The target is a tail assembly chaperone from Caudoviricetes.

Target sequence: MERKTTITIGDTEYEAQLARVKETHLGYEDHGIFSLNIAFEGVHGSWGQGTGHRIIESPEAMFHWVKLLVSFFGSYAKWEDIAGKECFVLREGFSGPIVGLVSKVKDEALLFSEISAQIVAAEEAKS

Starting antibody Fv, numbered sequentially along each chain: VH: QVQLVQSGAEVKKPGASVKVSCKAFGYTDSFNYIHWVRQAPGQGLEWVGWIFDYDGNTNYAQKFQGRVTMTRDTSISTAYMELSRLRSDDTAVYYCARRKGAPPGFGIWGQGTMVTVSS VL: DIQMTQSPSSVSASVGDRVTIACRASESIGVHLNWYQQRPGKAPQLLIYAADLLNSGVPSRFSGSGSGTDFTLTINSLQPEDFATYYCQQTEDYPYTFGGGTKLEIK

Here is the predicted structure of the unmutated complex.
């Protein structure tokens, strides 16, 4: 049974839903864009939703997205090990895009906007 | 704004058990890790374990495995820590704590509950 | 278990000084390190998470650095309210562990 609930992180309320990583893709997509994609599904297979993140423009983007996603799913996980892992996906609103994750095995959460902010900060530090 | 309010101080004899409560105010959801951390007088901080509010799963430091039980009652937004077979070296302030938002770390702490174990 | 070693165990300093506190992990913890401030008689308060990111509301005179095994908390321009004990904490692996603490005394 897939259970939805709401969670507040900071001052923002999110819809949270238990999910599993169905598959991942790291490589070129439409229009030659190098991207990272994770497809999530309900733990009972009742739904599926992908998320994609463009990383072709910066070594910092590639480093931060891969490092933080791998770290979220496990201390010594490899990218290949995240398929099959369970977590909660976060959405703003009922059927919005996935904007974050909450772990069910360790006290960690990941907001995609915070990853983007870290990339910008890292790029500014190199100038 | 979330606050954690803990039950009052306890005095116990060796061999007894103690159950400390931690009630959340501000909002309630089924999506928080509630951690327990203790501090003996004049000493540092020691993590005891957590309970995950969503499903009631727990993780205990090995040192406490078999003596600690963490539970919750979601209907009143309250977590509990019970420590059994008390010894004098269990004398400490016991804190509950949780994340404030997405950032890791314990951004919200209860006020602490002093548990004194003496003969 | 991952052991966290803090140094020094205590330090005395004057208002306006720069103070540096070190924390070392017995094995790599990446950036999974938090810093807490505890004033006498109070619960700890989160200062720094992920090694170098300031918690909301924490003054900018606090900063953190490090990754892997060696971490530093720095307080620039020490203020009277900074008199407290400081703890690092790793959250890489269970059990979560804290450093032994550094007591900061104001001269």
């Amino acid at each position: 049974m897939e259970r939805k609930t709401t969670i507040t992180i900071g001052d923002t309320e999110y819809e949270a839903q238990l999910a599993r990583v169905k598959e991942t893709h790291l490589g070129y997509e439409d229009h030659g864009i190098f991207s990272l994609n994770i497809a999530f599904e309900g733990v009972h297979g009742s739904w599926g939703q992908g998320t994609g993140h463009r990383i072709i423009e910066s070594p910092e983007a590639m480093f931060h997205w891969v490092k933080l996603l791998v770290s979220f799913f496990g201390s010594y996980a490899k990218w290949e090990d995240i398929a099959g892992k369970e977590c909660f996906v976060l959405r703003e609103g009922f059927s919005g895009p996935i904007v974050g994750l909450v772990s069910k095995v360790k006290d960690e959460a990941l907001l995609f906007s915070e990853i983007s902010a870290q990339i910008v900060a890292a790029e500014e530090a190199k100038s | 704004q979330v606050q954690l309010v803990q039950s009052g101080a306890e005095v116990k004899k060796p061999g007894a058990s103690v159950k400390v409560s931690c009630k959340a105010f501000g909002y309630t959801d089924s999506f928080n890790y509630i951690h327990w951390v203790r501090q003996a007088p004049g000493q540092g901080l020691e993590w005891v374990g957590w309970i995950f509010d969503y499903d009631g799963n727990t993780n205990y430091a090995q040192k406490f495995q078999g003596r600690v039980t963490m539970t919750r009652d979601t209907s009143i937004s309250t977590a509990y820590m019970e420590l059994s077979r008390l010894r004098s070296d269990d004398t400490a302030v016991y804190y509950c704590a949780r994340r404030k938002g997405a950032p890791p770390g314990f951004g919200i702490w209860g006020q602490g509950t002093m548990v004194t174990v003496s003969s | 278990d991952i052991q966290m070693t803090q140094s020094p165990s205590s330090v005395s300093a004057s208002v306006g000084d720069r103070v540096t506190i070190a924390c070392r992990a017995s094995e790599s913890i990446g950036v999974h390190l938090n810093w807490y401030q505890q004033r006498p008689g109070k619960a700890p308060q989160l200062l720094i998470y992920a090694a170098d990111l300031l918690n909301s509301g924490v003054p900018s005179r606090f900063s953190g650095s490090g990754s892997g095994t060696d971490f530093t908390l720095t307080i620039n321009s020490l203020q009277p309210e900074d008199f407290a004990t400081y703890y690092c904490q790793q959250t890489e692996d269970y059990p979560y562990t804290f450093g032994g603490g550094t007591k900061l005394e104001i001269k």

All structures and outcomes here are computed predictions, not laboratory measurements.

## Round 1

Heavy-chain D29L + Y33I with light-chain E92R makes the modelled interaction much weaker. In the parent, the best design so far, heavy-chain D29 rests against target I7, heavy-chain Y33 hydrogen-bonds to the target backbone from S103 to K106, and light-chain E92 hydrogen-bonds to target S75. The replacements remove polar groups and reverse a charge, but the variant cannot be placed reliably, so its contacts are unknown.

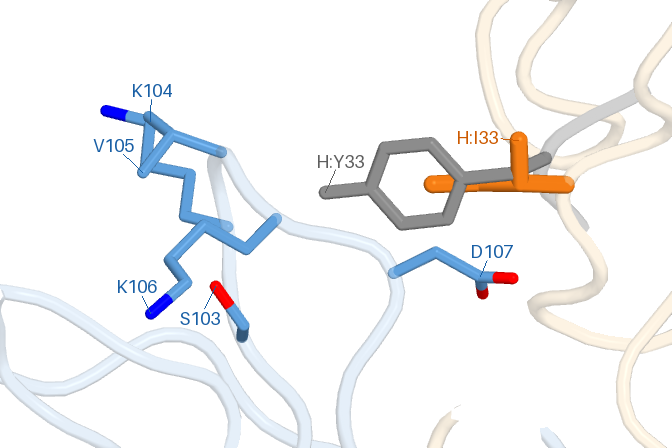
Heavy-chain Y33I beside target S103 to D107, with the old side chain gray, the new one orange and target residues blue. Here and below, any dashes link polar atoms that lie close in one sampled model; the text goes by what most predictions agree on, which may be fewer bonds.

## Round 2

With heavy-chain F31Y + Y33I, the modelled interaction is essentially unchanged, and the parent stays. Heavy-chain Y31 keeps phenylalanine's contacts with target I7 and F88 but loses T5, A16 and V102. Heavy-chain I33 touches target D107 but has no hydroxyl for the former hydrogen bonds. A new backbone bond from heavy-chain A102 to target A109 and a salt bridge from light-chain E92 to target K106 may compensate.

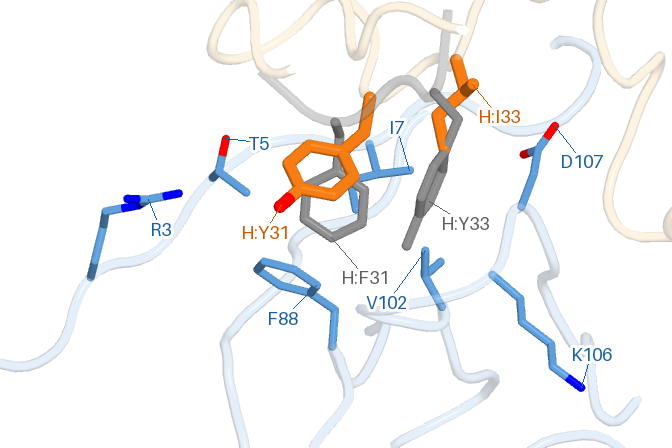
Heavy-chain F31Y + Y33I with target residues including I7, F88, K106 and D107.

## Round 3

Heavy-chain F31Y + Y54F strengthens the modelled interaction and gives the new parent. Heavy-chain Y31 stays against target I7, F88 and V102 and adds a hydrogen bond to the S103 backbone. Heavy-chain F54 gives up tyrosine's contacts with target R3 and F88, while heavy-chain D29 and S30 gain bonds to the target backbone at G10 and T8. Tyrosine at position 31 plausibly suits a hydrophobic patch bordered by exposed backbone, although neither replacement is tested alone.

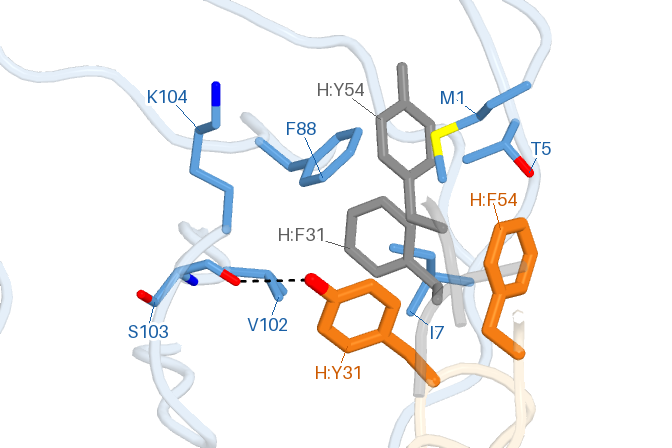
Heavy-chain F31Y + Y54F with target residues including I7, F88, V102 and S103.

## Round 4

The modelled interaction gets weaker with light-chain H32E + Y96W. In the parent, light-chain H32 in CDR-L1 hydrogen-bonds to target S75 and the S71 backbone. Glutamate loses these bonds and sits near target E108, which probably repels it. Light-chain position 96 only grazes target D107 with either ring. The binder also shifts, losing its heavy-chain bonds to target T8 and G10.

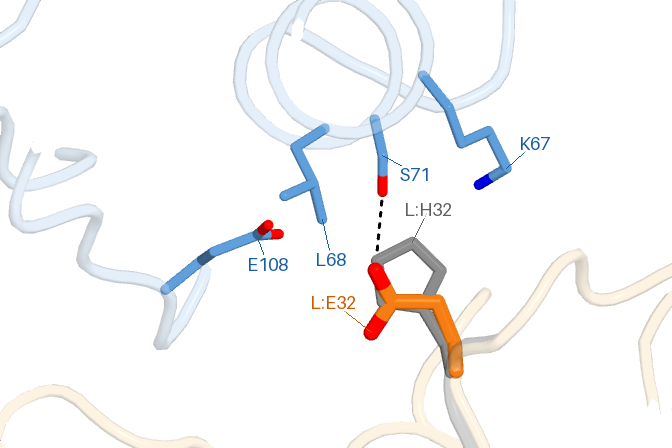
Light-chain H32E near target K67, L68, S71 and E108, with the old binder overlaid on the new pose.

## Round 5

Heavy-chain F54Y with light-chain H32R weakens the modelled interaction. The restored heavy-chain tyrosine touches target T5. Light-chain R32 keeps histidine's hydrogen bonds and forms a salt bridge with target E108, but also approaches the positive target K106. That repulsion, or the loss of heavy-chain bonds to target T8 and G10, may outweigh the bridge.

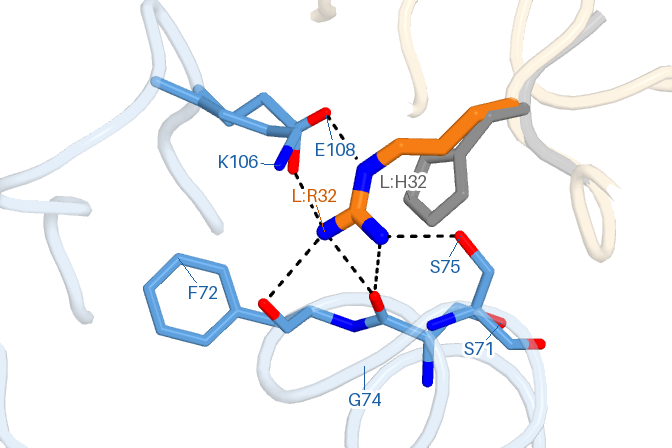
Light-chain H32R with target residues including S71, S75, K106 and E108.

## Round 6

Heavy-chain P103K with light-chain T91S yields a stronger modelled interaction, and both are carried forward. Direct contact actually decreases: heavy-chain K103 only brushes target E114, where proline rested, and light-chain S91 loses threonine's marginal contact with target K106. The gains appear in CDR-H1, where heavy-chain Y31 makes a backbone-to-backbone bond with target T8 and touches I9, and heavy-chain D29 settles against target G10. The benefit may therefore be indirect, through better seating of the loops.

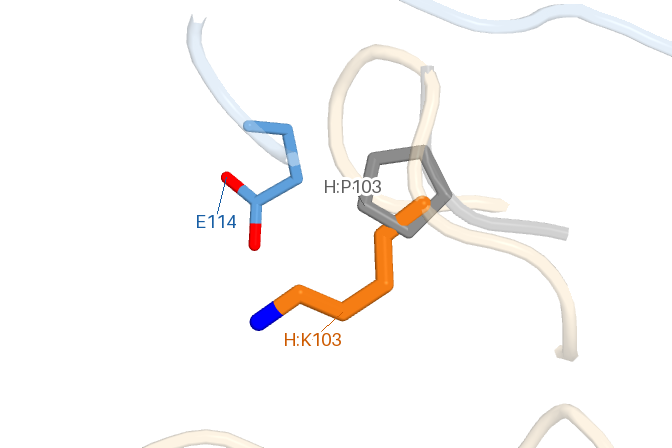
Heavy-chain P103K beside target E114.

## Round 7

Combining heavy-chain F106L with light-chain H32N leaves the modelled interaction much weaker. Light-chain N32 hydrogen-bonds to target S71 but lacks histidine's close fit against that residue and its bond to target S75. Heavy-chain position 106 in CDR-H3 makes no lasting target contact before or after, so any effect there is presumably internal to the antibody. This round cannot separate the two replacements.

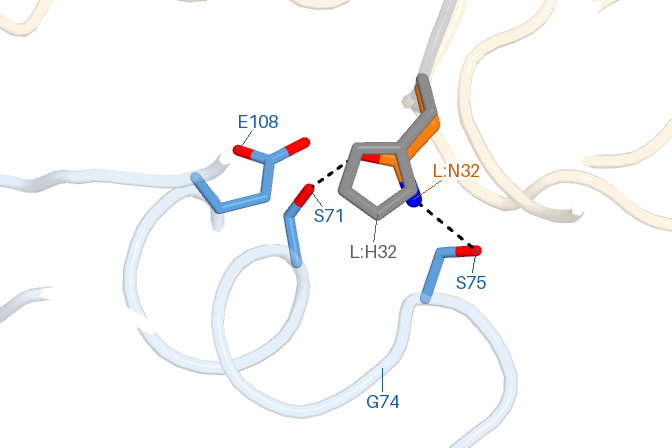
Light-chain H32N with target S71, G74, S75 and E108.

## Round 8

Light-chain I29L + V31H weakens the modelled interaction sharply. The backbone bond from light-chain I29 to target S75 disappears with leucine, and light-chain H31 only skims target K67 and L68, whereas valine lies against K67. Light-chain Y49 also loses its bond to target Q118. The original β-branched residues may help hold CDR-L1 in a shape that fits the target helix.

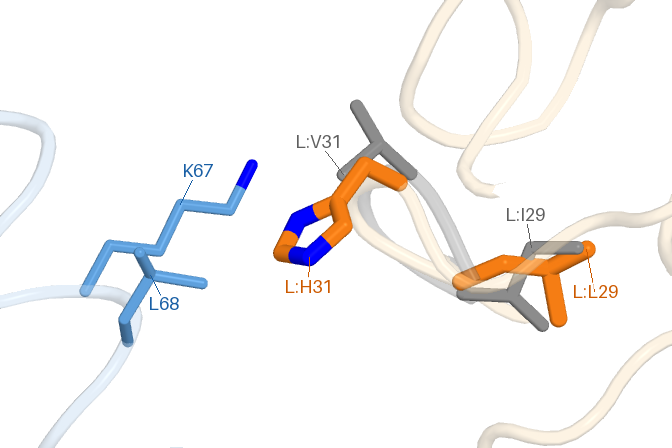
Light-chain I29L + V31H near target K67 and L68, with the old binder overlaid on the new pose.

## Round 9

Heavy-chain K100E with light-chain H32N + D93S gives a weaker modelled interaction. Light-chain N32 again bonds to target S71 but not S75, and the other two positions have no stable target contact in either form. Heavy-chain R99 gains contacts with target E108 and A109, while heavy-chain Y33 lets go of target K106. The gains apparently fail to cover the losses.

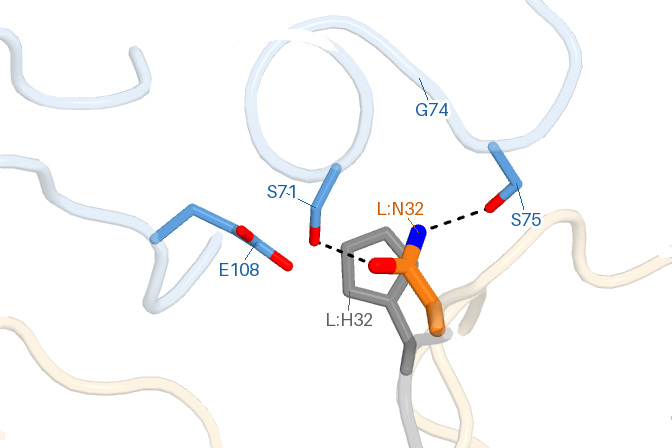
Light-chain H32N beside target S71, G74, S75 and E108.

## Round 10

The modelled interaction becomes much weaker with heavy-chain F106L + G107R. Neither CDR-H3 position engages the target consistently, before or after. Even so, heavy-chain D29 loses contact with target I9 and G10, and heavy-chain S30 loses its backbone pairing with target T8. A change in CDR-H3 shape may be passed on to CDR-H1.

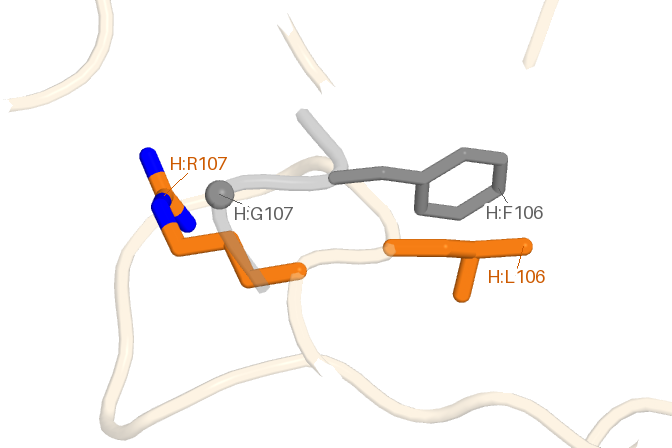
Heavy-chain F106L + G107R, with no target residue close enough to be drawn.

## Round 11

Heavy-chain F106L with light-chain H32N + D93S greatly weakens the modelled interaction. As in round 7, light-chain N32 bonds only to target S71, and heavy-chain R99 gains contact with target E108. Heavy-chain L106 and light-chain S93, like the residues they replace, make no persistent target contact. Adding D93S thus fails to rescue the round 7 pair.

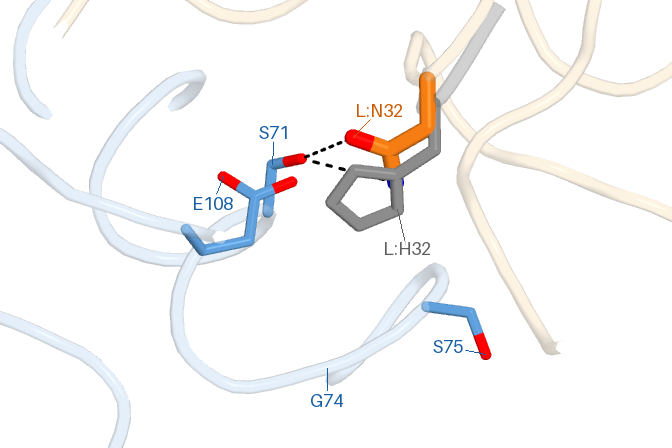
Light-chain H32N near target S71, G74, S75 and E108.

## Round 12

With light-chain H32N + D93S, the modelled interaction is much weaker. Besides histidine's bond to target S75, the design loses the hold of heavy-chain D29 and S30 on target G10 and T8. A large loss therefore does not require heavy-chain F106L. Round 9 differs only by heavy-chain K100E and loses less, suggesting that this charge reversal helps in this background.

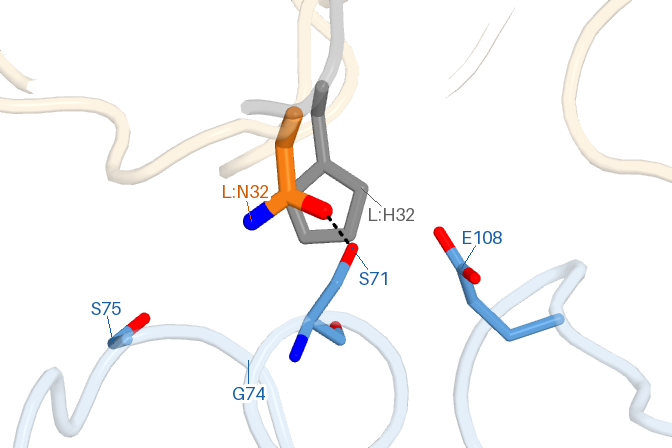
Target S71, G74, S75 and E108 around light-chain H32N.

## Round 13

Heavy-chain F54Y with light-chain H32L + L53D produces a far weaker modelled interaction. Light-chain L32 cannot make histidine's side-chain hydrogen bonds and scarcely reaches target S71. Light-chain D53 loses leucine's contacts with target H64 and L68, a helical surface that probably suits a nonpolar group. Heavy-chain Y54 keeps target T5 but trades I7 for F88, and the binder shifts, separating heavy-chain D29 from target I9 and G10.

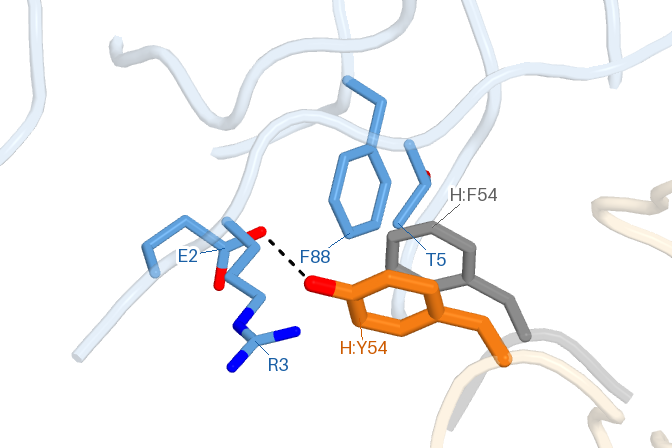
Heavy-chain F54Y near target E2, R3, T5 and F88, with the old binder overlaid on the new pose.

## Round 14

Heavy-chain K100E + G107R with light-chain H32N makes the modelled interaction stronger, and all three are kept. Light-chain N32 again exchanges histidine's contacts with target S71 and S75 for a bond to S71, and neither heavy-chain position has a stable target contact before or after. The contacts do not explain the gain. Each replacement has appeared in a weaker variant, so the combination seems to matter, perhaps because the new opposite charges stabilize CDR-H3.

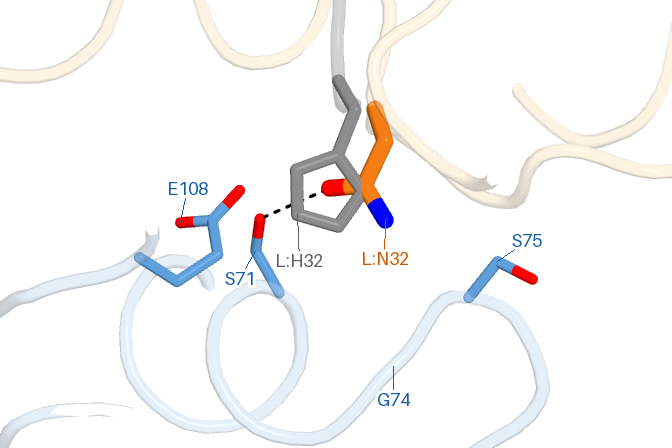
Light-chain H32N alongside target S71, G74, S75 and E108.

## The resulting design

The round 14 design is the best overall, with a confidently predicted interface and a much stronger modelled interaction than the start. It carries heavy-chain F31Y + Y54F + K100E + P103K + G107R and light-chain H32N + T91S.

Final sequence: VH: QVQLVQSGAEVKKPGASVKVSCKAFGYTDSYNYIHWVRQAPGQGLEWVGWIFDFDGNTNYAQKFQGRVTMTRDTSISTAYMELSRLRSDDTAVYYCARREGAKPGFRIWGQGTMVTVSS VL: DIQMTQSPSSVSASVGDRVTIACRASESIGVNLNWYQQRPGKAPQLLIYAADLLNSGVPSRFSGSGSGTDFTLTINSLQPEDFATYYCQQSEDYPYTFGGGTKLEIK

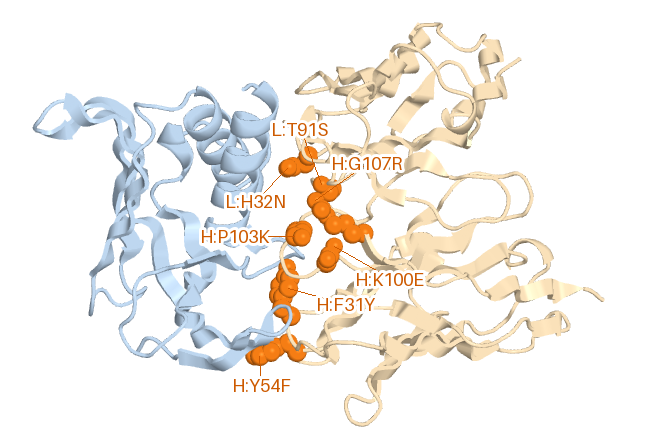
The whole final complex, with the target pale blue, the binder pale orange and side chains that differ from the start as orange spheres.

The predictions favor a CDR-H1 that hydrogen-bonds to the target backbone at T8 and G10 through heavy-chain D29, S30 and Y31. Aromatic rings at heavy-chain 31 and 54, tyrosine and phenylalanine respectively, cover the patch around target I7. Target D107 takes a hydrogen bond from heavy-chain H35 and a salt bridge from heavy-chain R99, while heavy-chain Y33 and light-chain Y94 lie against target K106. Light-chain V31 and the acidic D52 meet target K67, and light-chain E92 bonds to target S75. Light-chain 32 does best with a neutral hydrogen-bonding side chain facing target S71: histidine, or asparagine when accompanied by heavy-chain E100 and R107.

The predictions disfavor designs with glutamate, arginine or leucine at light-chain 32, aspartate at light-chain 53, light-chain I29L + V31H, or heavy-chain F106L, although every replacement was tested alongside others. They also argue against changes that loosen CDR-H1 from target T8 to G10, a recurring feature of variants with a weaker modelled interaction.